# Antibody Fv designs against a DUF1707 SHOCT-like protein

The target was the DUF1707 SHOCT-like domain-containing protein from Brevibacterium.

Target sequence: MNHSDDPVVRIRIGHAECEAVIDTLRDAAADGRLTLDELDERIGCAAEARVFGDVDALVADLPVRRPSDQLRPLSAPH

Starting Fv, numbered sequentially along each chain: VH: EVQLQQSGPELVKPGASVKISCKASGYDFTKKYINWVKQSHGKSLEWIGNIDPEDGDTSYNQKFKGKATLTVDKSSTTAYMELRSLTSEDSAVYYCTRSGKYSKHFNYWGQGTTLTVSS VL: DIVMTQSHKFMSTSVGDRVSITCKASQDIDTKLAWYQQKPGQSPKLLIYSAKYRKTGVPDRFTGSGSGTDFTFTISSVQAEDLAVYYCQQTDSTPYTFGGGTKLEIK

In silico complex, binder last:
């Protein structure tokens, strides 16, 4: 199996992952990276997201770790 | 400073048509839907339909198919709703309201346009 | 169509009281529900989206809860300016239907 079939972005998110993304979005707005209108729109999208791929897109333009990356250890030396 | 400014009140005769405008400002017009909502006297709110200003794609409440036609003009950032074959049951306040393309809550509303259909 | 039912058309309260308004969906809509306030002579105003998230700028006294079919909107300490009709709306599937509204009267 090649790594393009890795299903991490298709893994379903739960309430904890949704709330963590929303906290990230609020922090971005407090830092001035999102307007309040953008914040509300992205929170609405996060609340209806089903999989990690959905929420990865919501932070793609922010200087934060993608939600799906937290399920992947770095390609570590071990 | 998102604003939706609607055209003024209309008094029309049965059988006529009317076109209500909704001028949007303060955001990228092509990135959000414009929805239309009817509020009849003493009754709740009814969703009529929406339009994607990017490509003009529409979705209608089946109840209003054949009654309402939704259009946009991107160059003037204005949405329109035409109501045809008017009857007294069409007398209501009509709102335009904005939603996202995915999250469908209505986060900004026009001031409303009162339509009176009088015999 | 998904029917949204607000069982109380009117509720009477006093400044400082806690009030809860209920909304029931005819089928499971997950958390895809919004709450609107319409003051006399004004357009509706979004307060709560996705069942529990306040639109930015909405005071903390307004909260929402619930999922599935049963939803609650709460004002923790009613203010005189909260005189309005409150509507729920499902945002799950077209046509996006509204509840009949609950008019909050302030004594």
């Amino acid at each position: 199996m090649n790594h393009s079939d890795d299903p991490v972005v298709r893994i379903r998110i739960g309430h904890a992952e949704c709330e963590a993304v929303i906290d990230t979005l609020r922090d971005a707005a407090a830092d001035g990276r999102l307007t309040l209108d953008e914040l509300d729109e992205r929170i609405g999208c996060a609340a209806e997201a089903r999989v990690f791929g959905d929420v990865d897109a919501l932070v793609a333009d922010l200087p934060v770790r993608r939600p799906s990356d937290q399920l992947r250890p770095l390609s570590a030396p071990h | 400073e998102v604003q939706l400014q609607q055209s003024g009140p209309e008094l029309v005769k049965p059988g006529a048509s009317v076109k209500i405008s909704c001028k949007a400002s303060g955001y990228d017009f092509t990135k959000k839907y414009i929805n239309w909502v009817k509020q009849s006297h003493g009754k709740s709110l009814e969703w009529i339909g929406n339009i994607d200003p990017e490509d003009g794609d529409t979705s209608y409440n089946q109840k209003f198919k054949g009654k309402a036609t939704l259009t946009v003009d991107k160059s003037s950032t204005t949405a329109y709703m035409e109501l045809r074959s008017l009857t007294s049951e069409d007398s209501a306040v009509y709102y335009c309201t904005r939603s996202g393309k995915y999250s469908k809550h209505f986060n900004y509303w026009g001031q409303g346009t009162t339509l009176t259909v009088s015999s | 169509d998904i029917v949204m039912t607000q069982s109380h058309k009117f509720m009477s309260t006093s400044v400082g009281d806690r009030v809860s308004i209920t909304c029931k969906a005819s089928q499971d809509i997950d958390t895809k529900l919004a709450w609107y306030q319409q003051k006399p002579g004004q357009s509706p105003k979004l307060l709560i989206y996705s069942a529990k998230y306040r639109k930015t700028g909405v005071p903390d006294r307004f909260t929402g809860s619930g999922s599935g079919t049963d939803f609650t909107f709460t004002i923790s300490s009613v203010q005189a300016e909260d005189l309005a009709v409150y509507y729920c709306q499902q945002t799950d599937s077209t046509p996006y239907t509204f509840g009949g509204g609950t008019k909050l009267e302030i004594k």

All structures and outcomes here were computed, not measured, and reflect assessments of predicted binding interfaces.

## VH D55→N, VH S103→P and VL K55→A

VH D55 in CDR-H2 had no stable contact, VH S103 in CDR-H3 rested against the target's G44, and VL K55 in CDR-L2 grazed the target's D40. With all three replaced, the modelled interface deteriorated, and no reliable pose emerged. Proline may have constrained the loop, or removing a lysine near acidic residues may have hurt. The starting Fv remained the working design.

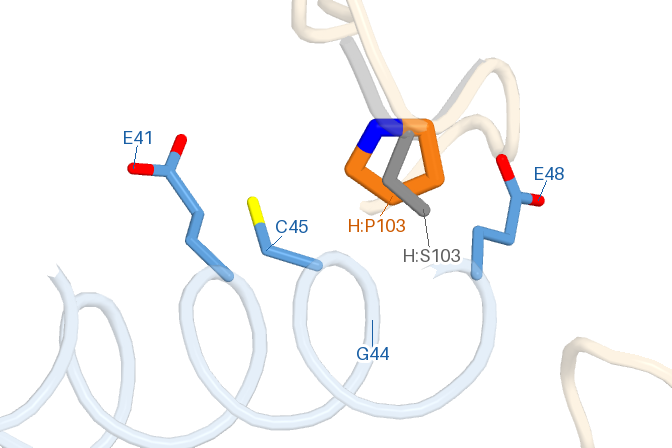
VH S103→P near target E41, G44, C45 and E48, with the old side chain gray, the new one orange and target residues blue. These views use one predicted model apiece and draw its polar contacts as dashes; the text follows the consensus of the predictions, so the two can differ.

## VH G100→D

VH G100 in CDR-H3 only brushed target E41. Aspartate was predicted to bind more tightly and entered the working design. It packed against E41 despite their shared charge. VH Y102 gained contact with target C45 and VH S103 hydrogen-bonded to the G44 backbone, while VL K32 lost contact with target E48. Better seating of the loop may have outweighed the repulsion.

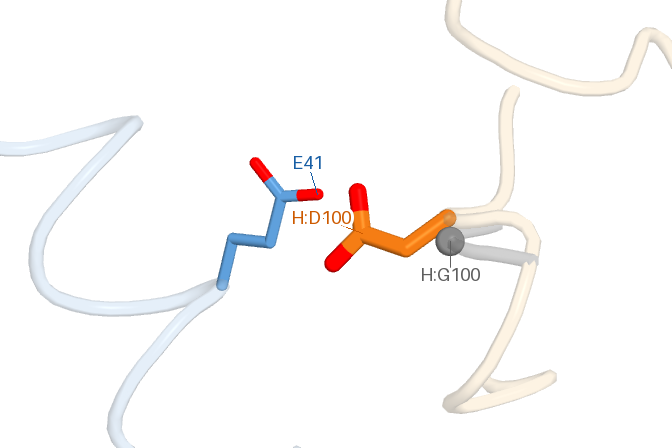
VH G100→D beside target E41.

## VL Y53→F

VL Y53 in CDR-L2 hydrogen-bonded to target E19 and lay against I22, I43 and A47. Computed binding fell sharply with phenylalanine, so tyrosine stayed. The variant could not be placed with confidence. Since only the hydroxyl was removed, that group probably helped position the ring on this nonpolar patch.

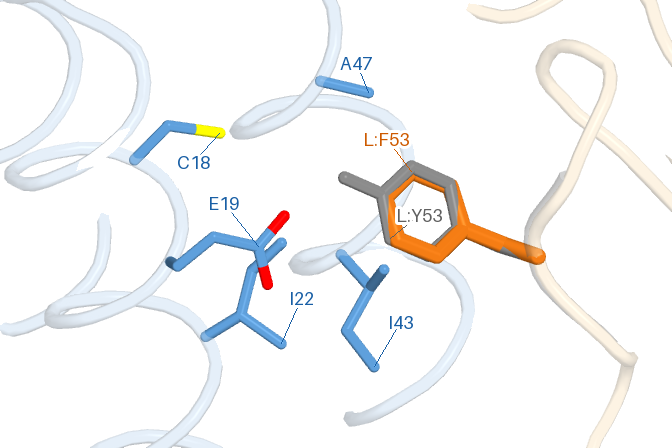
VL Y53→F, overlaid on the earlier design's pose, with target C18, E19, I22, I43 and A47.

## VH K32→S and VH R98→H

VH K32 in CDR-H1 formed a salt bridge with target E41, and VH R98 in CDR-H3 formed one with D37. The modelled interaction became much weaker, and the pair was dropped. No dependable pose was found. Losing two positive charges opposite an acidic helix was a plausible cause, though their shares could not be separated.

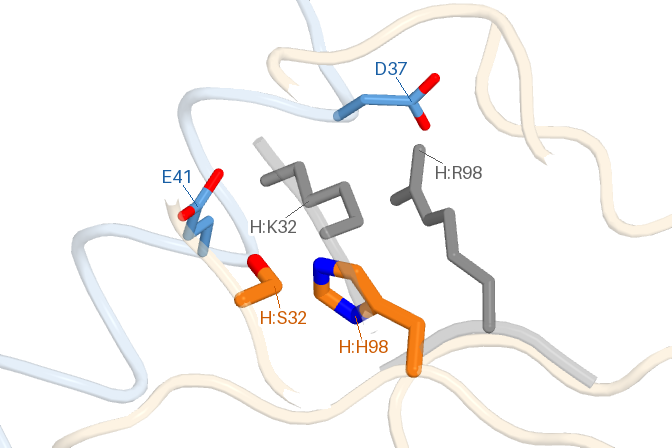
VH K32→S and VH R98→H with target D37 and E41.

## VH K32→R

This design changed only VH K32, the salt-bridge partner of target E41. Arginine was predicted to bind far more weakly and was discarded. With no trustworthy pose, the contacts offered no explanation. The charge was preserved, so lysine's size or geometry may have mattered too.

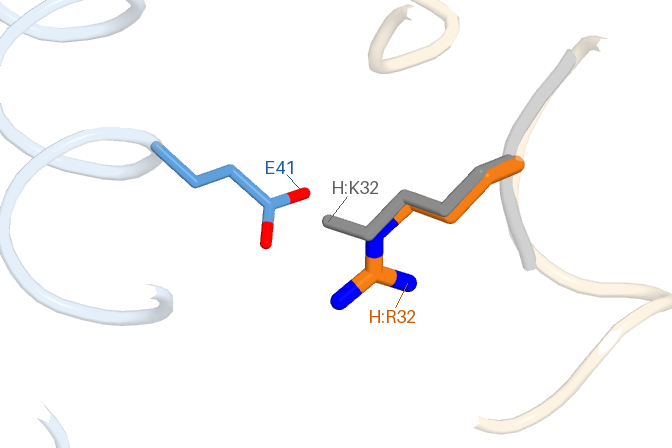
VH K32→R, overlaid on the earlier design's pose, beside target E41.

## VL Y49→T

The framework residue VL Y49 hydrogen-bonded to the side chain and backbone of target D40 and covered D40, I43 and G44. The modelled interface deteriorated severely, leaving the working design unchanged. The pose became uncertain. Threonine retained a hydroxyl but probably lacked the reach and broad face needed to span this stretch of helix.

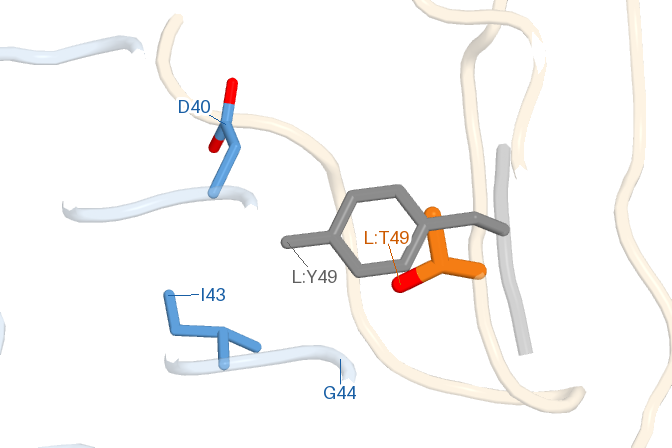
VL Y49→T with target D40, I43 and G44.

## VH Y102→G and VL T56→H

VH Y102 in CDR-H3 leaned on target C45. VL T56 in CDR-L2 touched target L36 and D40, hydrogen-bonding to D40 through both backbone and side chain. Computed binding rose substantially, and both substitutions were carried forward.

VL H56 kept those hydrogen bonds and packed against target L36 and D37, while VH G102 just reached E48. VH S103 traded its bond to the G44 backbone for packing, VL K32 regained E48, and VL Y49 lost its bond to the D40 backbone. Histidine's wider face or a more flexible CDR-H3 could have helped, but neither was tested alone.

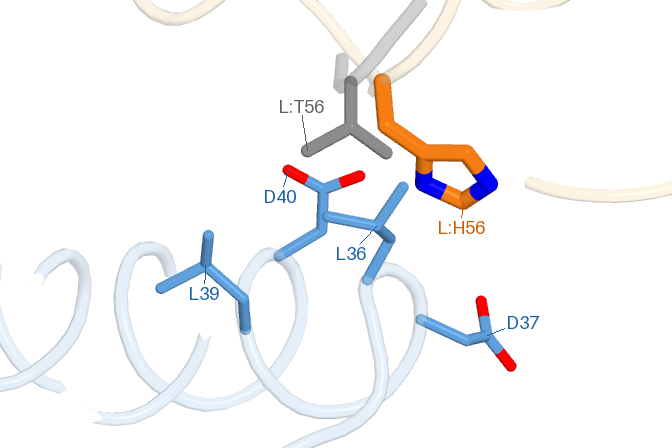
VL T56→H with target L36, D37, L39 and D40.

## VL K32→Y

VL K32 in CDR-L1 lay against target E48. With tyrosine, the modelled interaction got much weaker, and lysine was retained. The ring still touched E48, and VL Y49 and VL H56 even added contacts with D40. The contacts therefore did not explain the loss, although removing a positive charge beside a glutamate may have contributed.

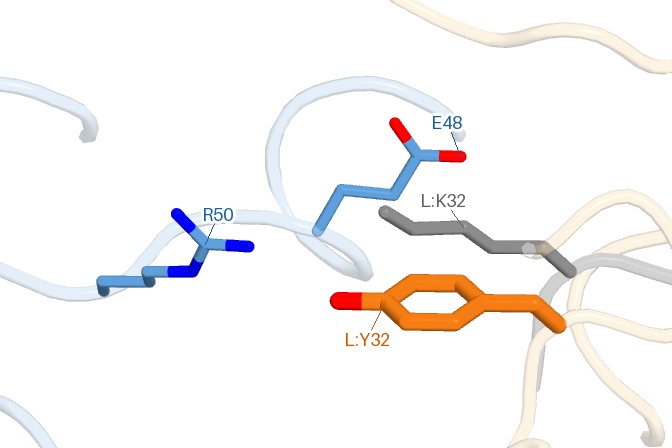
VL K32→Y near target E48 and R50.

## VL Y49→L and VL H56→R

VL Y49 covered target D40, I43 and G44, VL H56 touched L36 and D37, and both hydrogen-bonded to D40. This design was predicted to bind much more weakly and was set aside. It had no convincing pose. Leucine offered neither a ring nor a hydroxyl, a likely problem given the threonine result, but arginine could also have played a part.

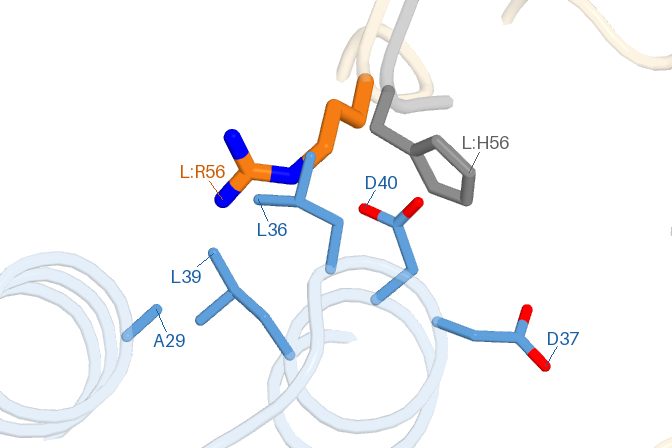
VL H56→R, overlaid on the earlier design's pose, with target A29, L36, D37, L39 and D40.

## VL Y49→N

Here asparagine alone replaced the tyrosine spanning target D40, I43 and G44. Computed binding dropped steeply, so VL Y49 stayed. Asparagine only skimmed D40 and G44, and VH S103 lost its packing on G44, although VL H56 gained some on D40. A short polar group apparently could not replace a ring lying over the surface that glycine leaves open on a helix.

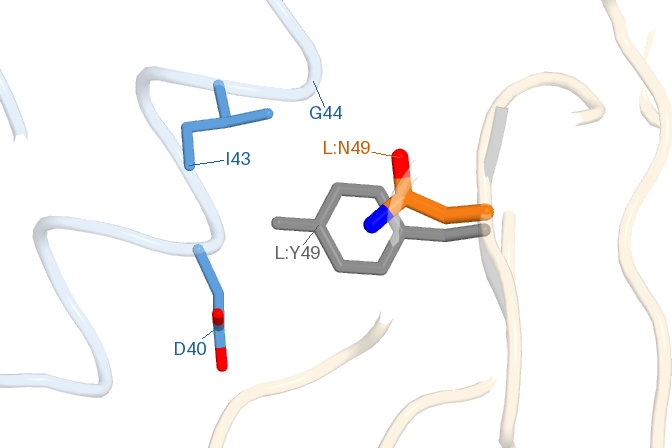
VL Y49→N with target D40, I43 and G44.

## VL K52→R

VL K52 in CDR-L2 formed a salt bridge with target E19. The modelled interface was essentially unchanged by arginine, and the working design kept lysine. The bridge persisted, suggesting that either positive side chain could serve here.

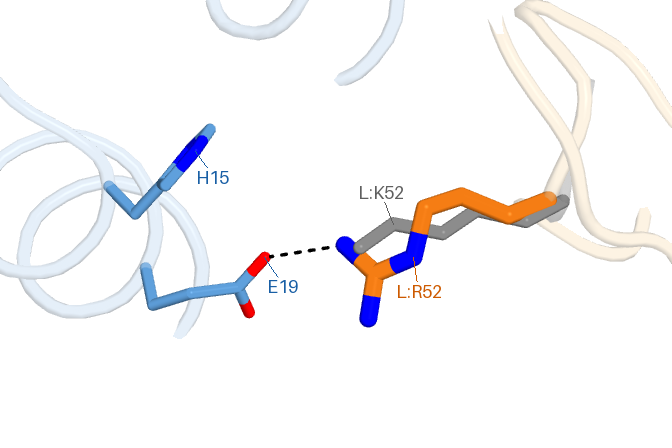
VL K52→R near target H15 and E19.

## VL S50→G

VL S50 in CDR-L2 lightly touched target G44 and A47. Computed binding went down, and glycine was not adopted. The position lost all consistent contact, though VL Y49 recovered its bond to the D40 backbone. Serine may have filled a small gap or steadied the loop.

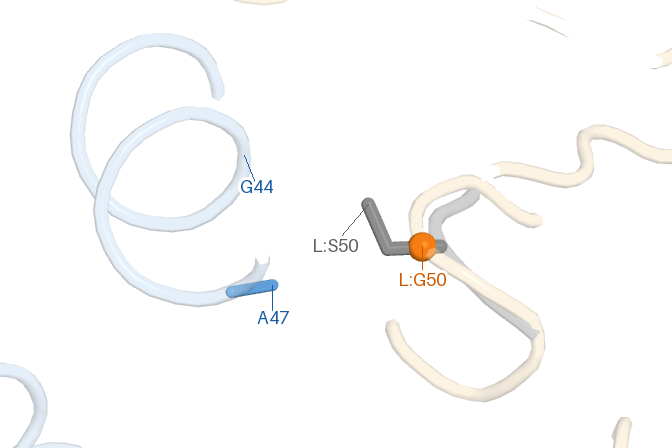
VL S50→G with target G44 and A47.

## VH D100→Y and VL H56→M

VH D100 pressed against target E41, while VL H56 touched L36 and D37 and hydrogen-bonded to D40. The modelled interaction got weaker, so neither substitution was kept.

VH Y100 removed the like-charge pairing, packed against target D40 and E41, and hydrogen-bonded to the side chain and backbone of D37. VL M56 touched L36, L39 and D40 but retained only its backbone bond to D40. The lost side-chain bond may have outweighed the new contacts, though the paired change left this unresolved.

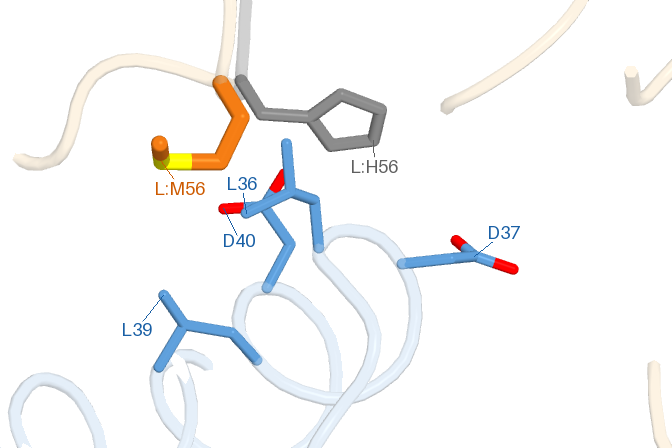
VL H56→M with target L36, D37, L39 and D40.

## VL T31→V

VL T31 in CDR-L1 made slight contact with target A47. The modelled interface improved, and valine joined the working design. It touched A47 and E48 only lightly, but VL S50 gained a hydrogen bond to E48 and VH Y108 settled against D37. Exchanging a hydroxyl for a methyl may have suited the neighboring alanine and subtly shifted the fit.

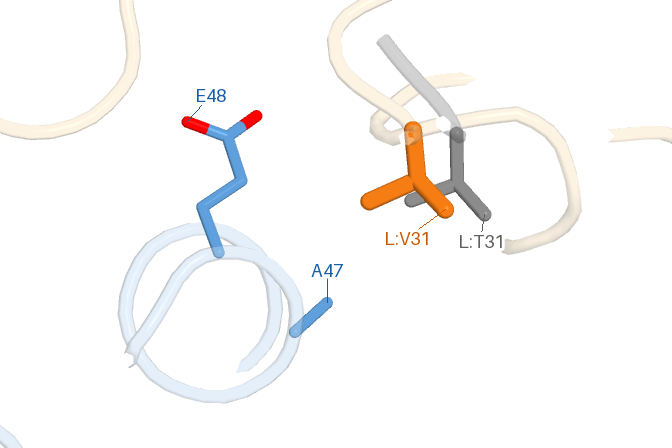
VL T31→V beside target A47 and E48.

## VH S103→Q

VH S103 now rested on target G44 and hydrogen-bonded to E48. Glutamine was predicted to bind more weakly, so serine remained. The longer side chain kept both contacts and added C45, but VL S50 lost its bond to E48. Extra bulk so close to the helix may have disturbed neighboring interactions.

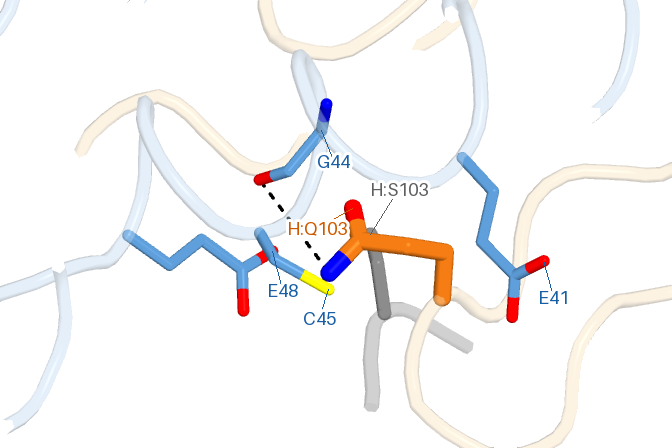
VH S103→Q with target E41, G44, C45 and E48.

## VH D100→P, VH S103→T and VL Y53→R

VH D100 touched target E41, VH S103 contacted G44 and E48, and VL Y53 covered I22, I43 and A47. Computed binding fell a long way, and all three residues were restored.

VH P100 still touched E41, while VH T103 packed against G44 and C45 without bonding to E48. VL R53 formed a salt bridge with E19, but it gave up I22 and A47 and approached the target's positive R26. Lost packing and repulsion were plausible costs, although no single substitution could be blamed.

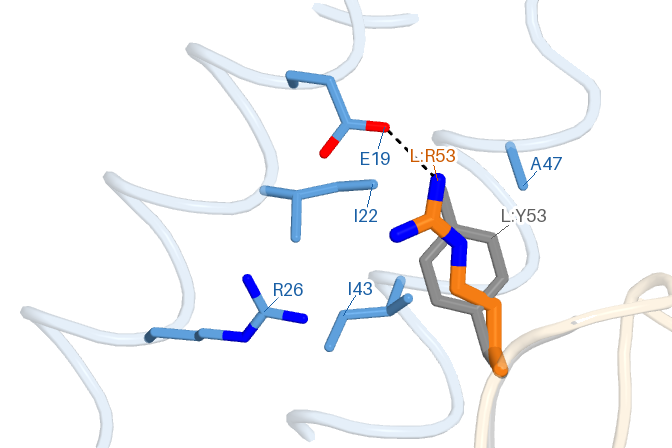
VL Y53→R with target E19, I22, R26, I43 and A47.

## VH D100→R, VH S103→R and VL Y49→K

VH D100 lay against target E41, VH S103 contacted G44 and E48, and VL Y49 bonded to D40 while covering I43 and G44. The modelled interface deteriorated greatly, and the working design stood. No credible pose was obtained. Added positive charge apparently could not compensate for losing the tyrosine, crowding the helix, or both.

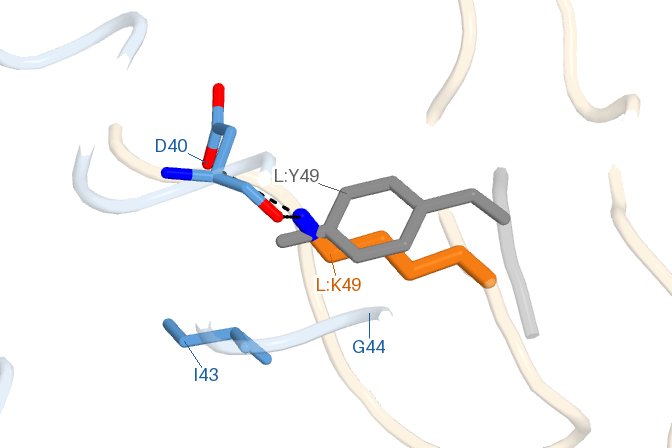
VL Y49→K with target D40, I43 and G44.

## VH K104→R, VH H105→L and VL K55→R

VH K104 and VH H105 in CDR-H3 had no persistent contacts, and VL K55 only grazed target D40. The modelled interaction got stronger, and all three substitutions were kept.

VH R104 formed a salt bridge with target E48, VL R55 formed one with D37, and VH L105 packed against D40 and E41. Target E41 also gained a salt bridge from VH R98, a hydrogen bond from VH N107 and packing from VH S103. VL S50 lost its bond to E48, and VL Y53 lost contact with A47. Engaging the acidic helix from previously underused positions probably helped, but individual contributions were unknown.

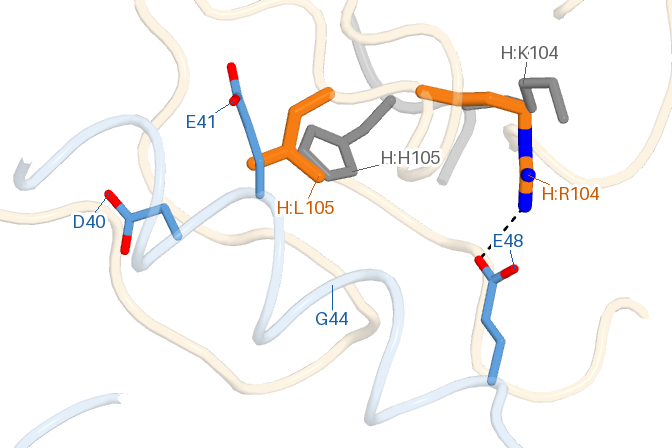
VH H105→L and VH K104→R with target D40, E41, G44 and E48.

## The resulting Fv

The best design carried VH G100→D, Y102→G, K104→R and H105→L, together with VL T31→V, K55→R and T56→H. It had a confidently modelled interface and was predicted to bind much more tightly than the starting Fv.

Final sequence: VH: EVQLQQSGPELVKPGASVKISCKASGYDFTKKYINWVKQSHGKSLEWIGNIDPEDGDTSYNQKFKGKATLTVDKSSTTAYMELRSLTSEDSAVYYCTRSDKGSRLFNYWGQGTTLTVSS VL: DIVMTQSHKFMSTSVGDRVSITCKASQDIDVKLAWYQQKPGQSPKLLIYSAKYRRHGVPDRFTGSGSGTDFTFTISSVQAEDLAVYYCQQTDSTPYTFGGGTKLEIK

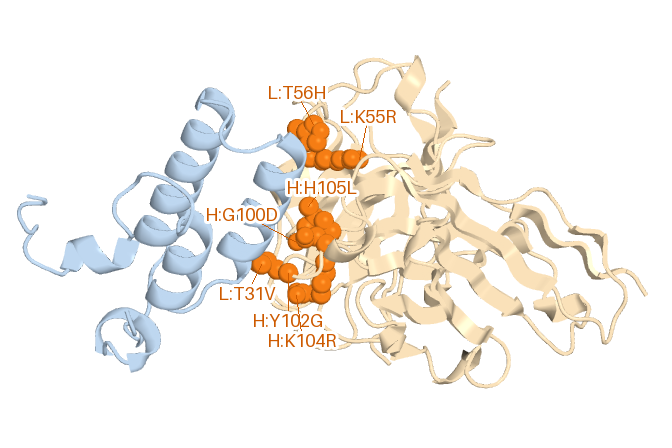
The final complex, with the target pale blue, the binder pale orange and side chains that differ from the start shown as orange spheres.

## What the predictions favored for this target

The predictions favored tyrosines over the target's helical surface. VL Y49 covered I43 and G44 while bonding to D40, and VL Y53 covered I22 and I43 while bonding to E19. Every design replacing either fared much worse, even with phenylalanine at VL 53.

They also favored well-placed positive side chains around the acidic residues. VH K32 and VH R98 paired with target E41, VH R104 with E48, and VL R55 with D37. VL 52 accepted lysine or arginine, whereas lysine was preferred at VH 32 and VL 32. Charge alone was an incomplete guide, since aspartate beat glycine at VH 100 despite the adjacent E41.

Small residues were preferred near target G44 and A47: serine at VH 103 and VL 50, and valine at VL 31. The best model also had VL H56 hydrogen-bonding to target D40, VH L105 packing against D40 and E41, VH Y108 engaging D37, and VL D30 pairing with R50. The predictions argued against enlarging VH 103, stripping VL 50 to glycine, or trading either tyrosine's packing for an extra charge.